Sequence edits to a nanobody directed against a Hoeflea PqqD family protein

A surface that mixes charged groups, nonpolar side chains and exposed backbone poses a problem of chemical matching: a binder must cover the nonpolar parts while replacing the hydrogen bonds that polar groups give up with water. The site considered here, on a PqqD family protein from Hoeflea, presented such a mixture across its strands and helices. All structures and binding outcomes below were computed, and none was measured.

Target sequence: MTLDPQSRFKLSDKATFRSVGDNGVILNTATGQIYSCNSTAEAFLRHMDGHRDLGETADAVCGEFDIEREVLLSDLEELLTYLQSEGVLDHIDAEH

Starting nanobody sequence: EVQLVESGGGLVQAGGSLRLSCVASGITISNNLMAWYRQPPGNERDWVATIVKLMTSYADSVKGRFTVSRDNAKNTLYLQMNSLEPEDTATYYCWDKKYDIWGQGTLVTVSS

Residues were numbered sequentially along each chain, without an antibody numbering scheme. Each trial edited the best design so far, called the parent sequence.

Trial 1. L33Y changed a residue in the binder's first complementarity-determining region (CDR1). L33 had no assignable contacts, because the starting design could not be placed reliably on the target. The predicted effect on affinity was detrimental, and the edit was dropped. The variant also lacked a reliable placement, leaving the loss unexplained.

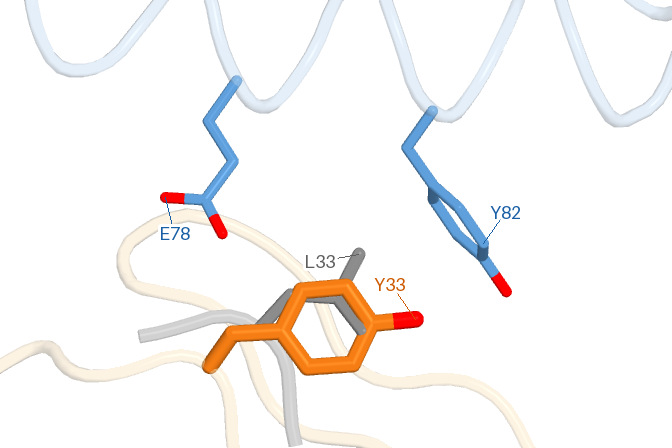
L33Y is shown with the old side chain in gray, the new one in orange, and target residues E78 and Y82 in blue. Each close-up shows one of several predicted models, with close polar atoms joined by dashes; the text follows the consensus of the predictions, so the two can differ.

Trial 2. Y58H changed a CDR2 residue whose contacts were likewise undefined. The edit was predicted to improve binding and was carried forward. The binder now adopted a defined pose, with the H58 backbone hydrogen-bonded to target Q33. Since either residue could supply a backbone bond, this contact did not explain the preference for histidine.

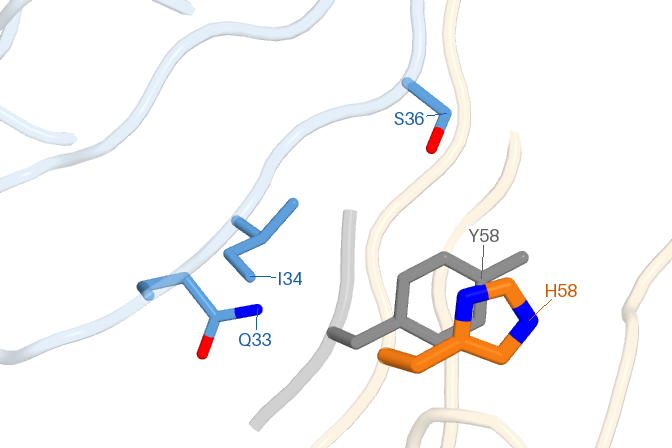
Y58H is shown with target Q33, I34 and S36.

Trial 3. M55G removed a CDR2 side chain that lay against target Y35, C37, L79, Y82 and L83. After this edit, the binder showed a large loss in computed affinity, and the parent sequence was kept. No dependable pose remained. Glycine may have made the loop too flexible while leaving no side-chain carbon against the target.

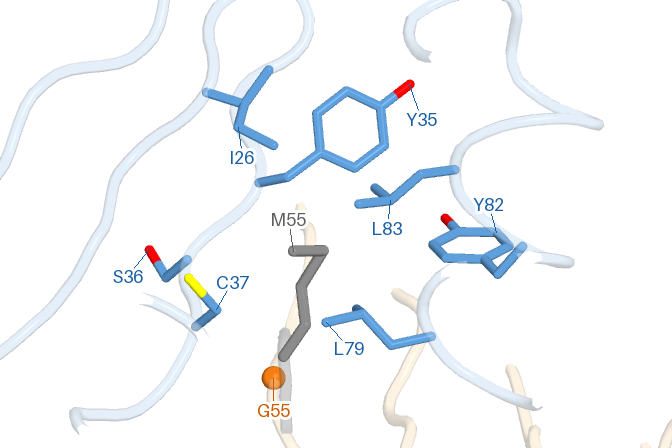
M55G is shown with target Y35, C37, L79, Y82 and L83.

Trial 4. T56Y altered a CDR2 residue whose backbone was hydrogen-bonded to that of target S36. The expected effect on affinity was detrimental, and the edit was discarded. The binder's placement became uncertain, possibly because a bulky ring hindered the close approach of the two backbones.

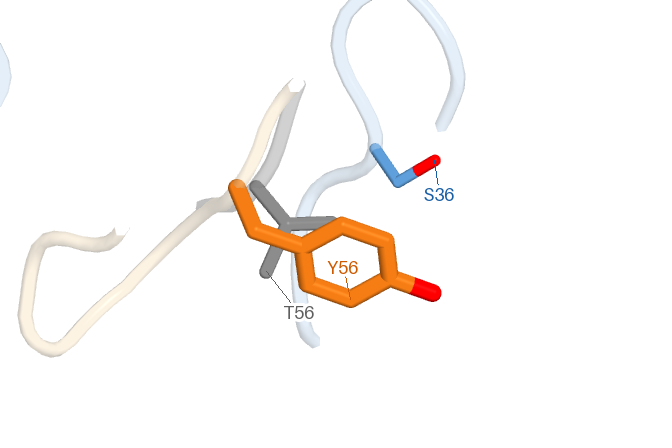
T56Y is shown with target S36.

Trial 5. V52F/L54Y introduced two aromatic residues into CDR2. V52 had touched target Y82, while L54 had contacted target N38, T40, A41, D75 and L79 and shared a backbone hydrogen bond with N38. The pair was predicted to weaken binding greatly and was rejected. No reliable complex emerged. Crowding was plausible, but this trial could not assign it to either edit.

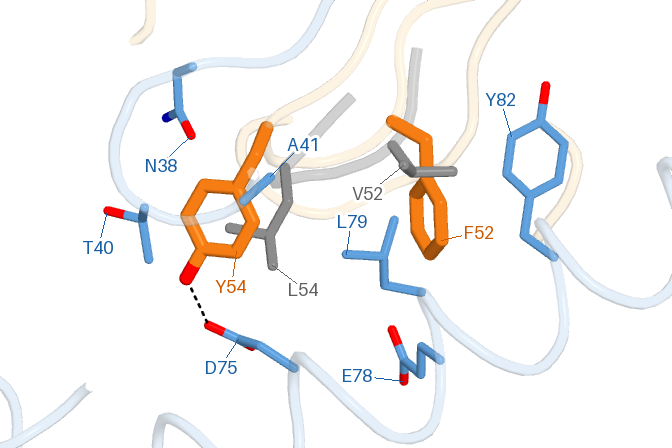
V52F/L54Y is shown with target N38, T40, D75, L79 and Y82.

Trial 6. L33I replaced the CDR1 leucine, which now rested on target Y82, with its isomer. The binder lost modelled affinity relative to the parent sequence, so leucine stayed. The pose was no longer well defined. With size and hydrophobicity nearly unchanged, the position of the side-chain branch probably mattered.

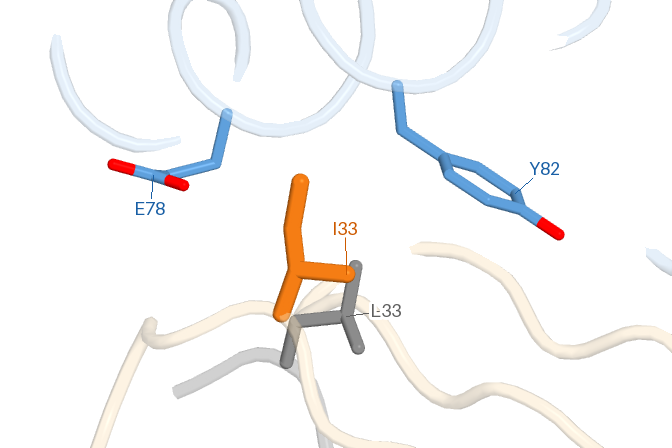
L33I is shown with target E78 and Y82.

Trial 7. M55A shortened the CDR2 methionine that contacted target Y35, C37, L79, Y82 and L83. The predicted effect on affinity was beneficial, and the edit entered the parent sequence. A55 touched only target C37, and neighboring binder L54 exchanged its contact with target A41 for one with L76. A methyl group may have let the loop settle more favorably without the flexibility of glycine. Methionine's wider reach was apparently dispensable.

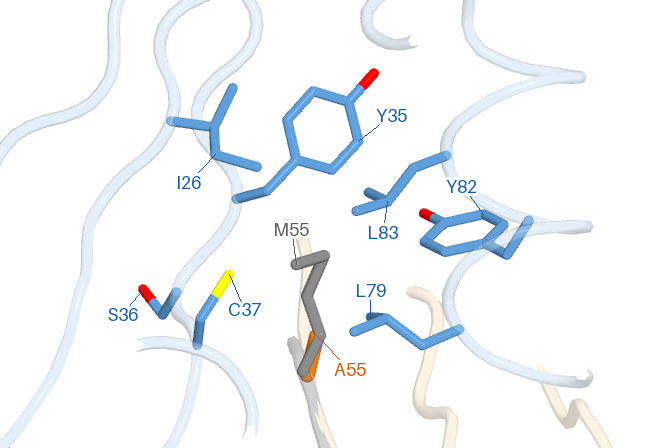
M55A is shown with target Y35, C37, L79, Y82 and L83.

Trial 8. L54V shortened the CDR2 leucine that lay among target N38, T40, D75, L76 and L79 and bonded to the N38 backbone. The edit weakened computed binding substantially and was dropped. The variant could not be positioned with confidence. Valine, which branches next to the backbone, probably could not fill the space as leucine had.

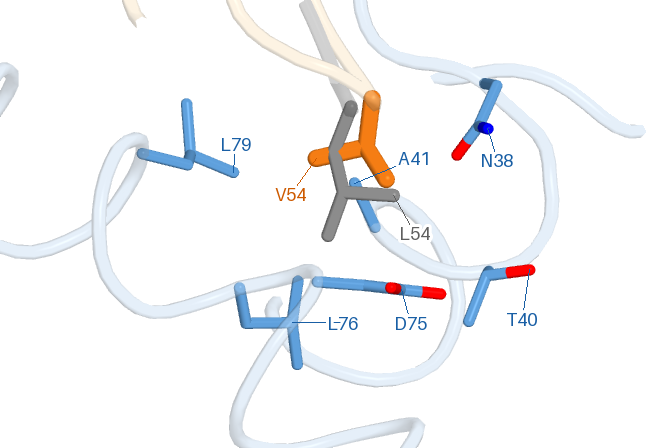
L54V is shown with target N38, T40, D75, L76 and L79.

Trial 9. L33H changed the CDR1 residue that touched target Y82 and, through its backbone, hydrogen-bonded to target E78. After the edit, predicted affinity fell below that of the parent sequence, which was retained. H33 still touched Y82, but the E78 bond disappeared, as did the contact between binder L54 and target L76. The flat, more polar ring may have shifted the seating of both loops.

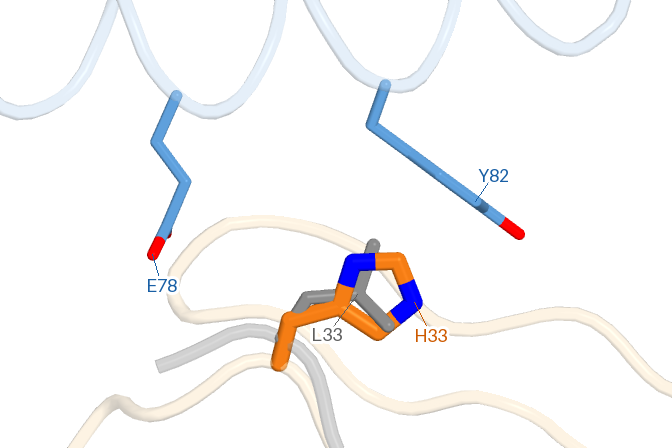
L33H is shown with target E78 and Y82.

Trial 10. V52S placed a hydroxyl group in CDR2, where valine had met target E78 and Y82. The modelled effect on affinity was strongly detrimental, and valine was kept. No trustworthy pose was found. Serine was probably too small and polar to cover the target's tyrosine ring and the aliphatic part of its glutamate.

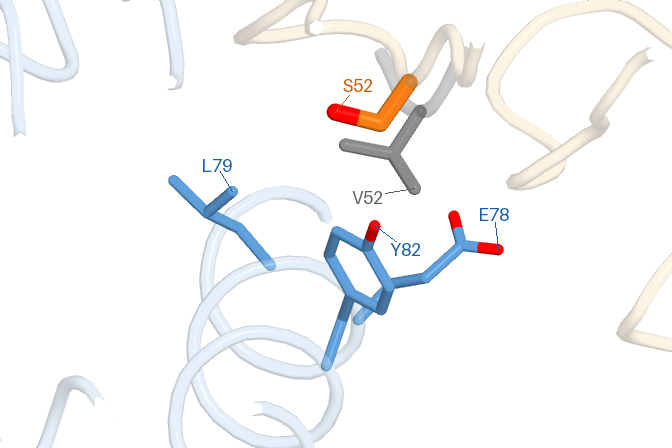
V52S is shown with target E78, L79 and Y82.

Trial 11. L54N/T56S changed the CDR2 residues that paired with the backbone of target N38 and S36, respectively. L54 also contacted target T40, D75, L76 and L79. The pair was expected to weaken binding greatly and was not adopted. The binding geometry became uncertain. Burying a polar amide in place of leucine could have been costly, although the edits were not separated here.

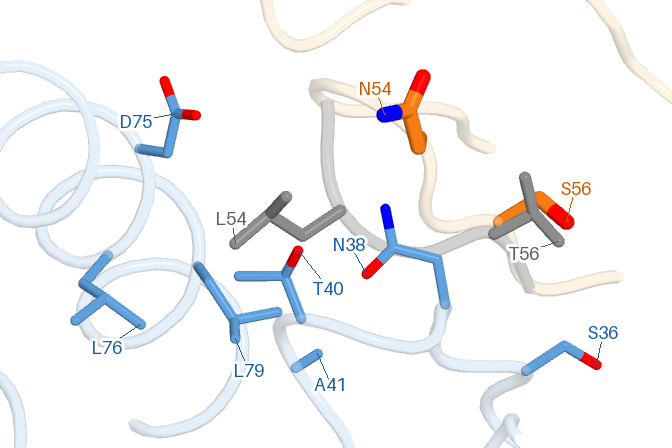
L54N/T56S is laid onto the earlier design's pose, with target S36, N38, T40, D75, L76 and L79.

Trial 12. L54R introduced a positive charge where the CDR2 leucine met target N38, T40, D75, L76 and L79. The binder showed a large predicted loss in affinity, and the parent sequence stood. The variant had no reliable pose. Any attraction to target D75 was presumably outweighed by the cost of fitting a long, charged group beside the target's leucines.

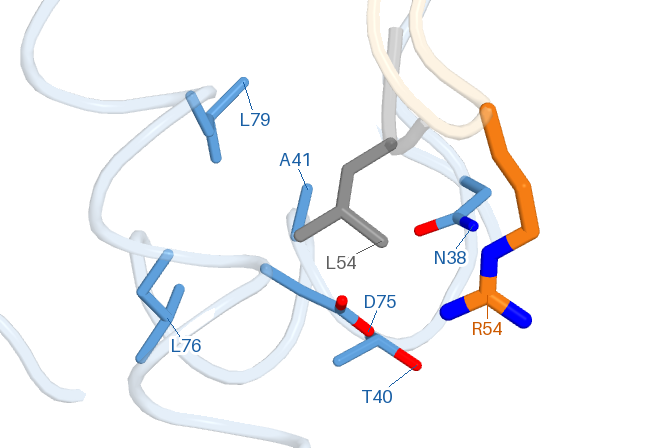
L54R is laid onto the earlier design's pose, with target N38, T40, D75, L76 and L79.

Trial 13. L54Y, now made alone, replaced the same leucine among target N38, T40, D75, L76 and L79. The computed effect on affinity was detrimental, and the edit was discarded. Y54 preserved these contacts and the N38 backbone bond, and added a hydrogen bond to D75. However, the backbone of binder K53 lost its bond to target E78, suggesting that accommodating the ring cost more than the new bond returned.

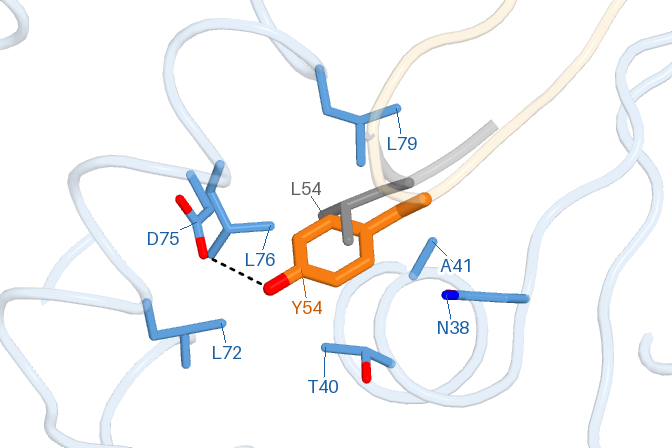
L54Y is shown with target N38, T40, L72, D75, L76 and L79.

Trial 14. I29S/T56S altered a CDR1 residue with no persistent target contact and the CDR2 residue paired with the backbone of target S36. The combination improved predicted binding, and both edits were carried forward. S29 made no lasting contact either, and S56 kept the backbone bond. The contacts did not explain the gain, and neither edit could be credited alone.

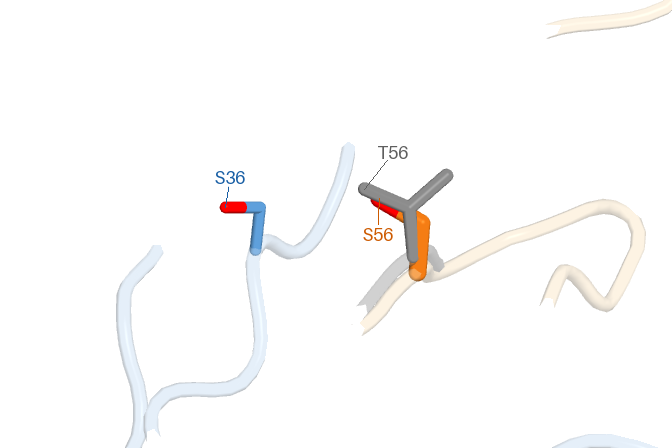
T56S is shown with target S36.

Trial 15. L33I/S57Y changed two neighbors of target Y82. In CDR1, L33 touched it and bonded through its backbone to target E78; in CDR2, S57 hydrogen-bonded to it and lay against target Y35. After these edits, the binder showed a large loss in expected affinity, and neither was kept. Its pose was unresolved. L33I had already been unfavorable alone, and a ring at position 57 may have added crowding between the target's tyrosines.

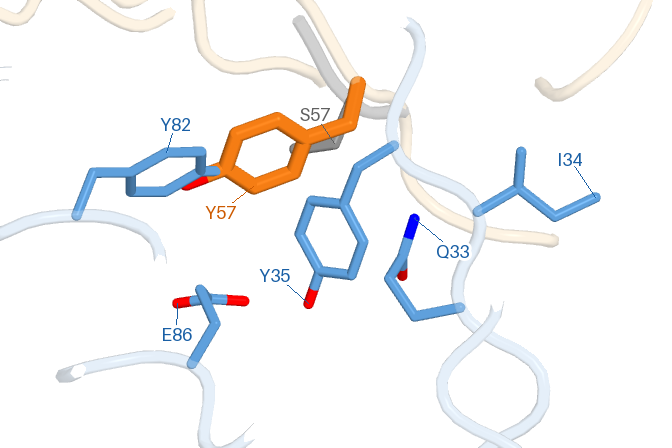
S57Y is laid onto the earlier design's pose, with target Q33, I34, Y35, Y82 and E86.

Trial 16. T50I/L54I changed CDR2 at T50, which touched target Y82, and at L54, which contacted target N38, T40, D75, L76 and L79. The predicted effect on affinity was strongly detrimental, and the pair was rejected. No dependable placement remained. Isoleucine branches next to the backbone and may have fitted position 54 poorly, like valine, but a contribution from T50I could not be excluded.

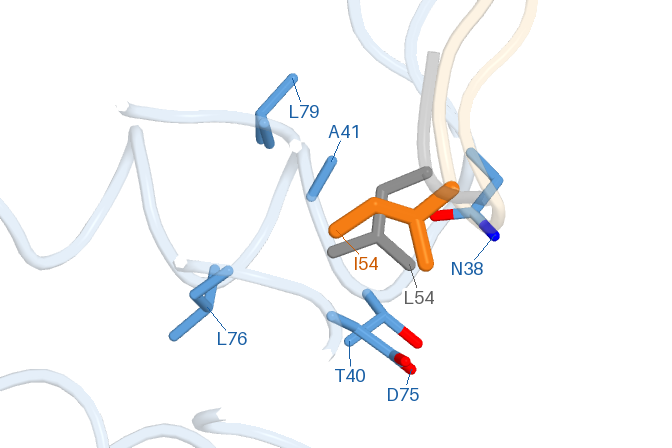
L54I is shown with target N38, T40, D75, L76 and L79.

Trial 17. M34L/V52I altered a CDR1 residue without a stable target contact and the CDR2 valine lying against target E78, L79 and Y82. The pair improved modelled binding and entered the parent sequence. I52 kept the same partners, and L34 gained none. Binder N31 gained a hydrogen bond to the backbone of target S74 and a contact with E78, while binder L33 lost its backbone bond to E78. Fuller packing at position 52 or a repositioning of CDR1 by L34 could have contributed; neither edit was tested alone.

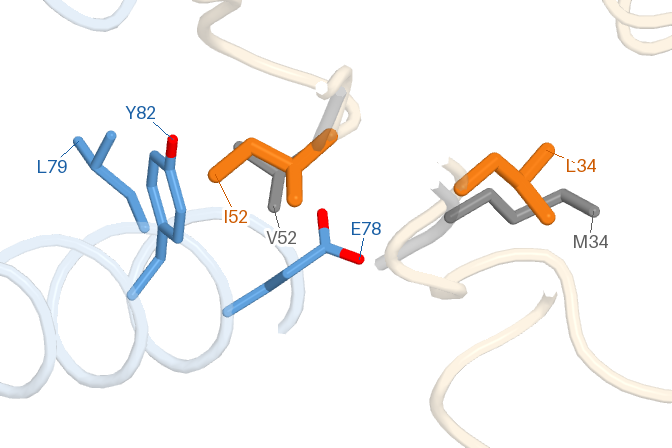
M34L/V52I is shown with target E78, L79 and Y82.

Trial 18. N31H/L54Y replaced the CDR1 asparagine that hydrogen-bonded to target S74 and touched E78, together with the CDR2 leucine among target N38, T40, D75, L76 and L79. Predicted affinity fell far below that of the parent sequence, and both edits were dropped. H31 and Y54 each hydrogen-bonded to target D75, but the S74 bonds were gone, Y54 did not touch L76 or L79, and binder N32 and K53 lost their backbone bonds to E78. The new bonds apparently could not offset these losses.

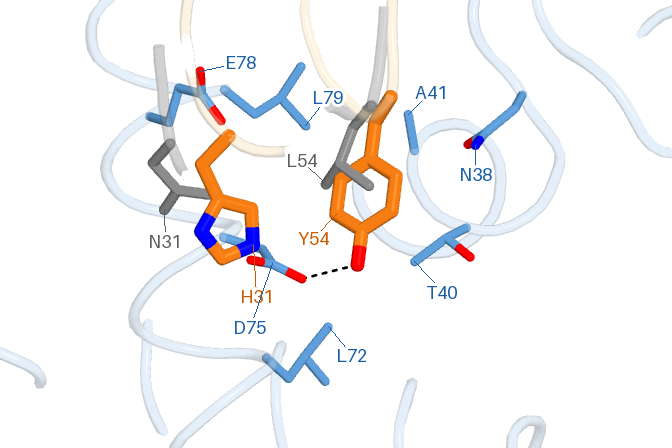
N31H/L54Y is shown with target N38, T40, D75, E78 and L79.

The best design overall came from trial 17 and carried I29S/M34L/V52I/M55A/T56S/Y58H. It was predicted to bind far better than the starting design, with a confidently modelled interface.

Final sequence: EVQLVESGGGLVQAGGSLRLSCVASGITSSNNLLAWYRQPPGNERDWVATIIKLASSHADSVKGRFTVSRDNAKNTLYLQMNSLEPEDTATYYCWDKKYDIWGQGTLVTVSS

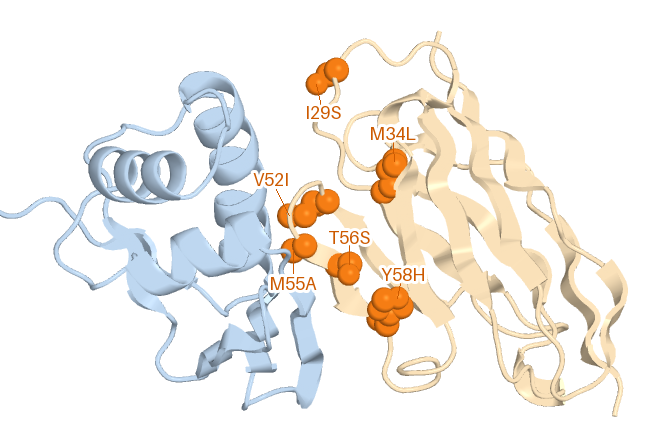
The final complex is shown with the target in pale blue, the binder in pale orange, and side chains that differ from the start as orange spheres.

Overall, the predictions favored an interface carried by CDR2, with the backbones of binder residues 54, 56 and 58 hydrogen-bonded to target N38, S36 and Q33. Along this stretch they preferred leucine at 54 against target L76 and L79, alanine at 55 against target C37, a small hydroxyl-bearing residue at 56, and histidine over tyrosine at 58. Target Y82 was best served by leucine at binder position 33 and valine or isoleucine at 52, with T50 and S57 alongside. In the final model, binder N31 bonded to target S74, binder K53 formed a salt bridge with target D75, and the binder's N32 and K53 backbones engaged target E78. Framework residues W47 and K63 rested on target Q33 and I34.

The predictions disfavored glycine at 55, serine at 52, tyrosine at 56, and every replacement tried for the leucines at 33 and 54. They favored well-fitted aliphatic side chains and intact backbone hydrogen bonds over larger side chains that offered additional polar contacts.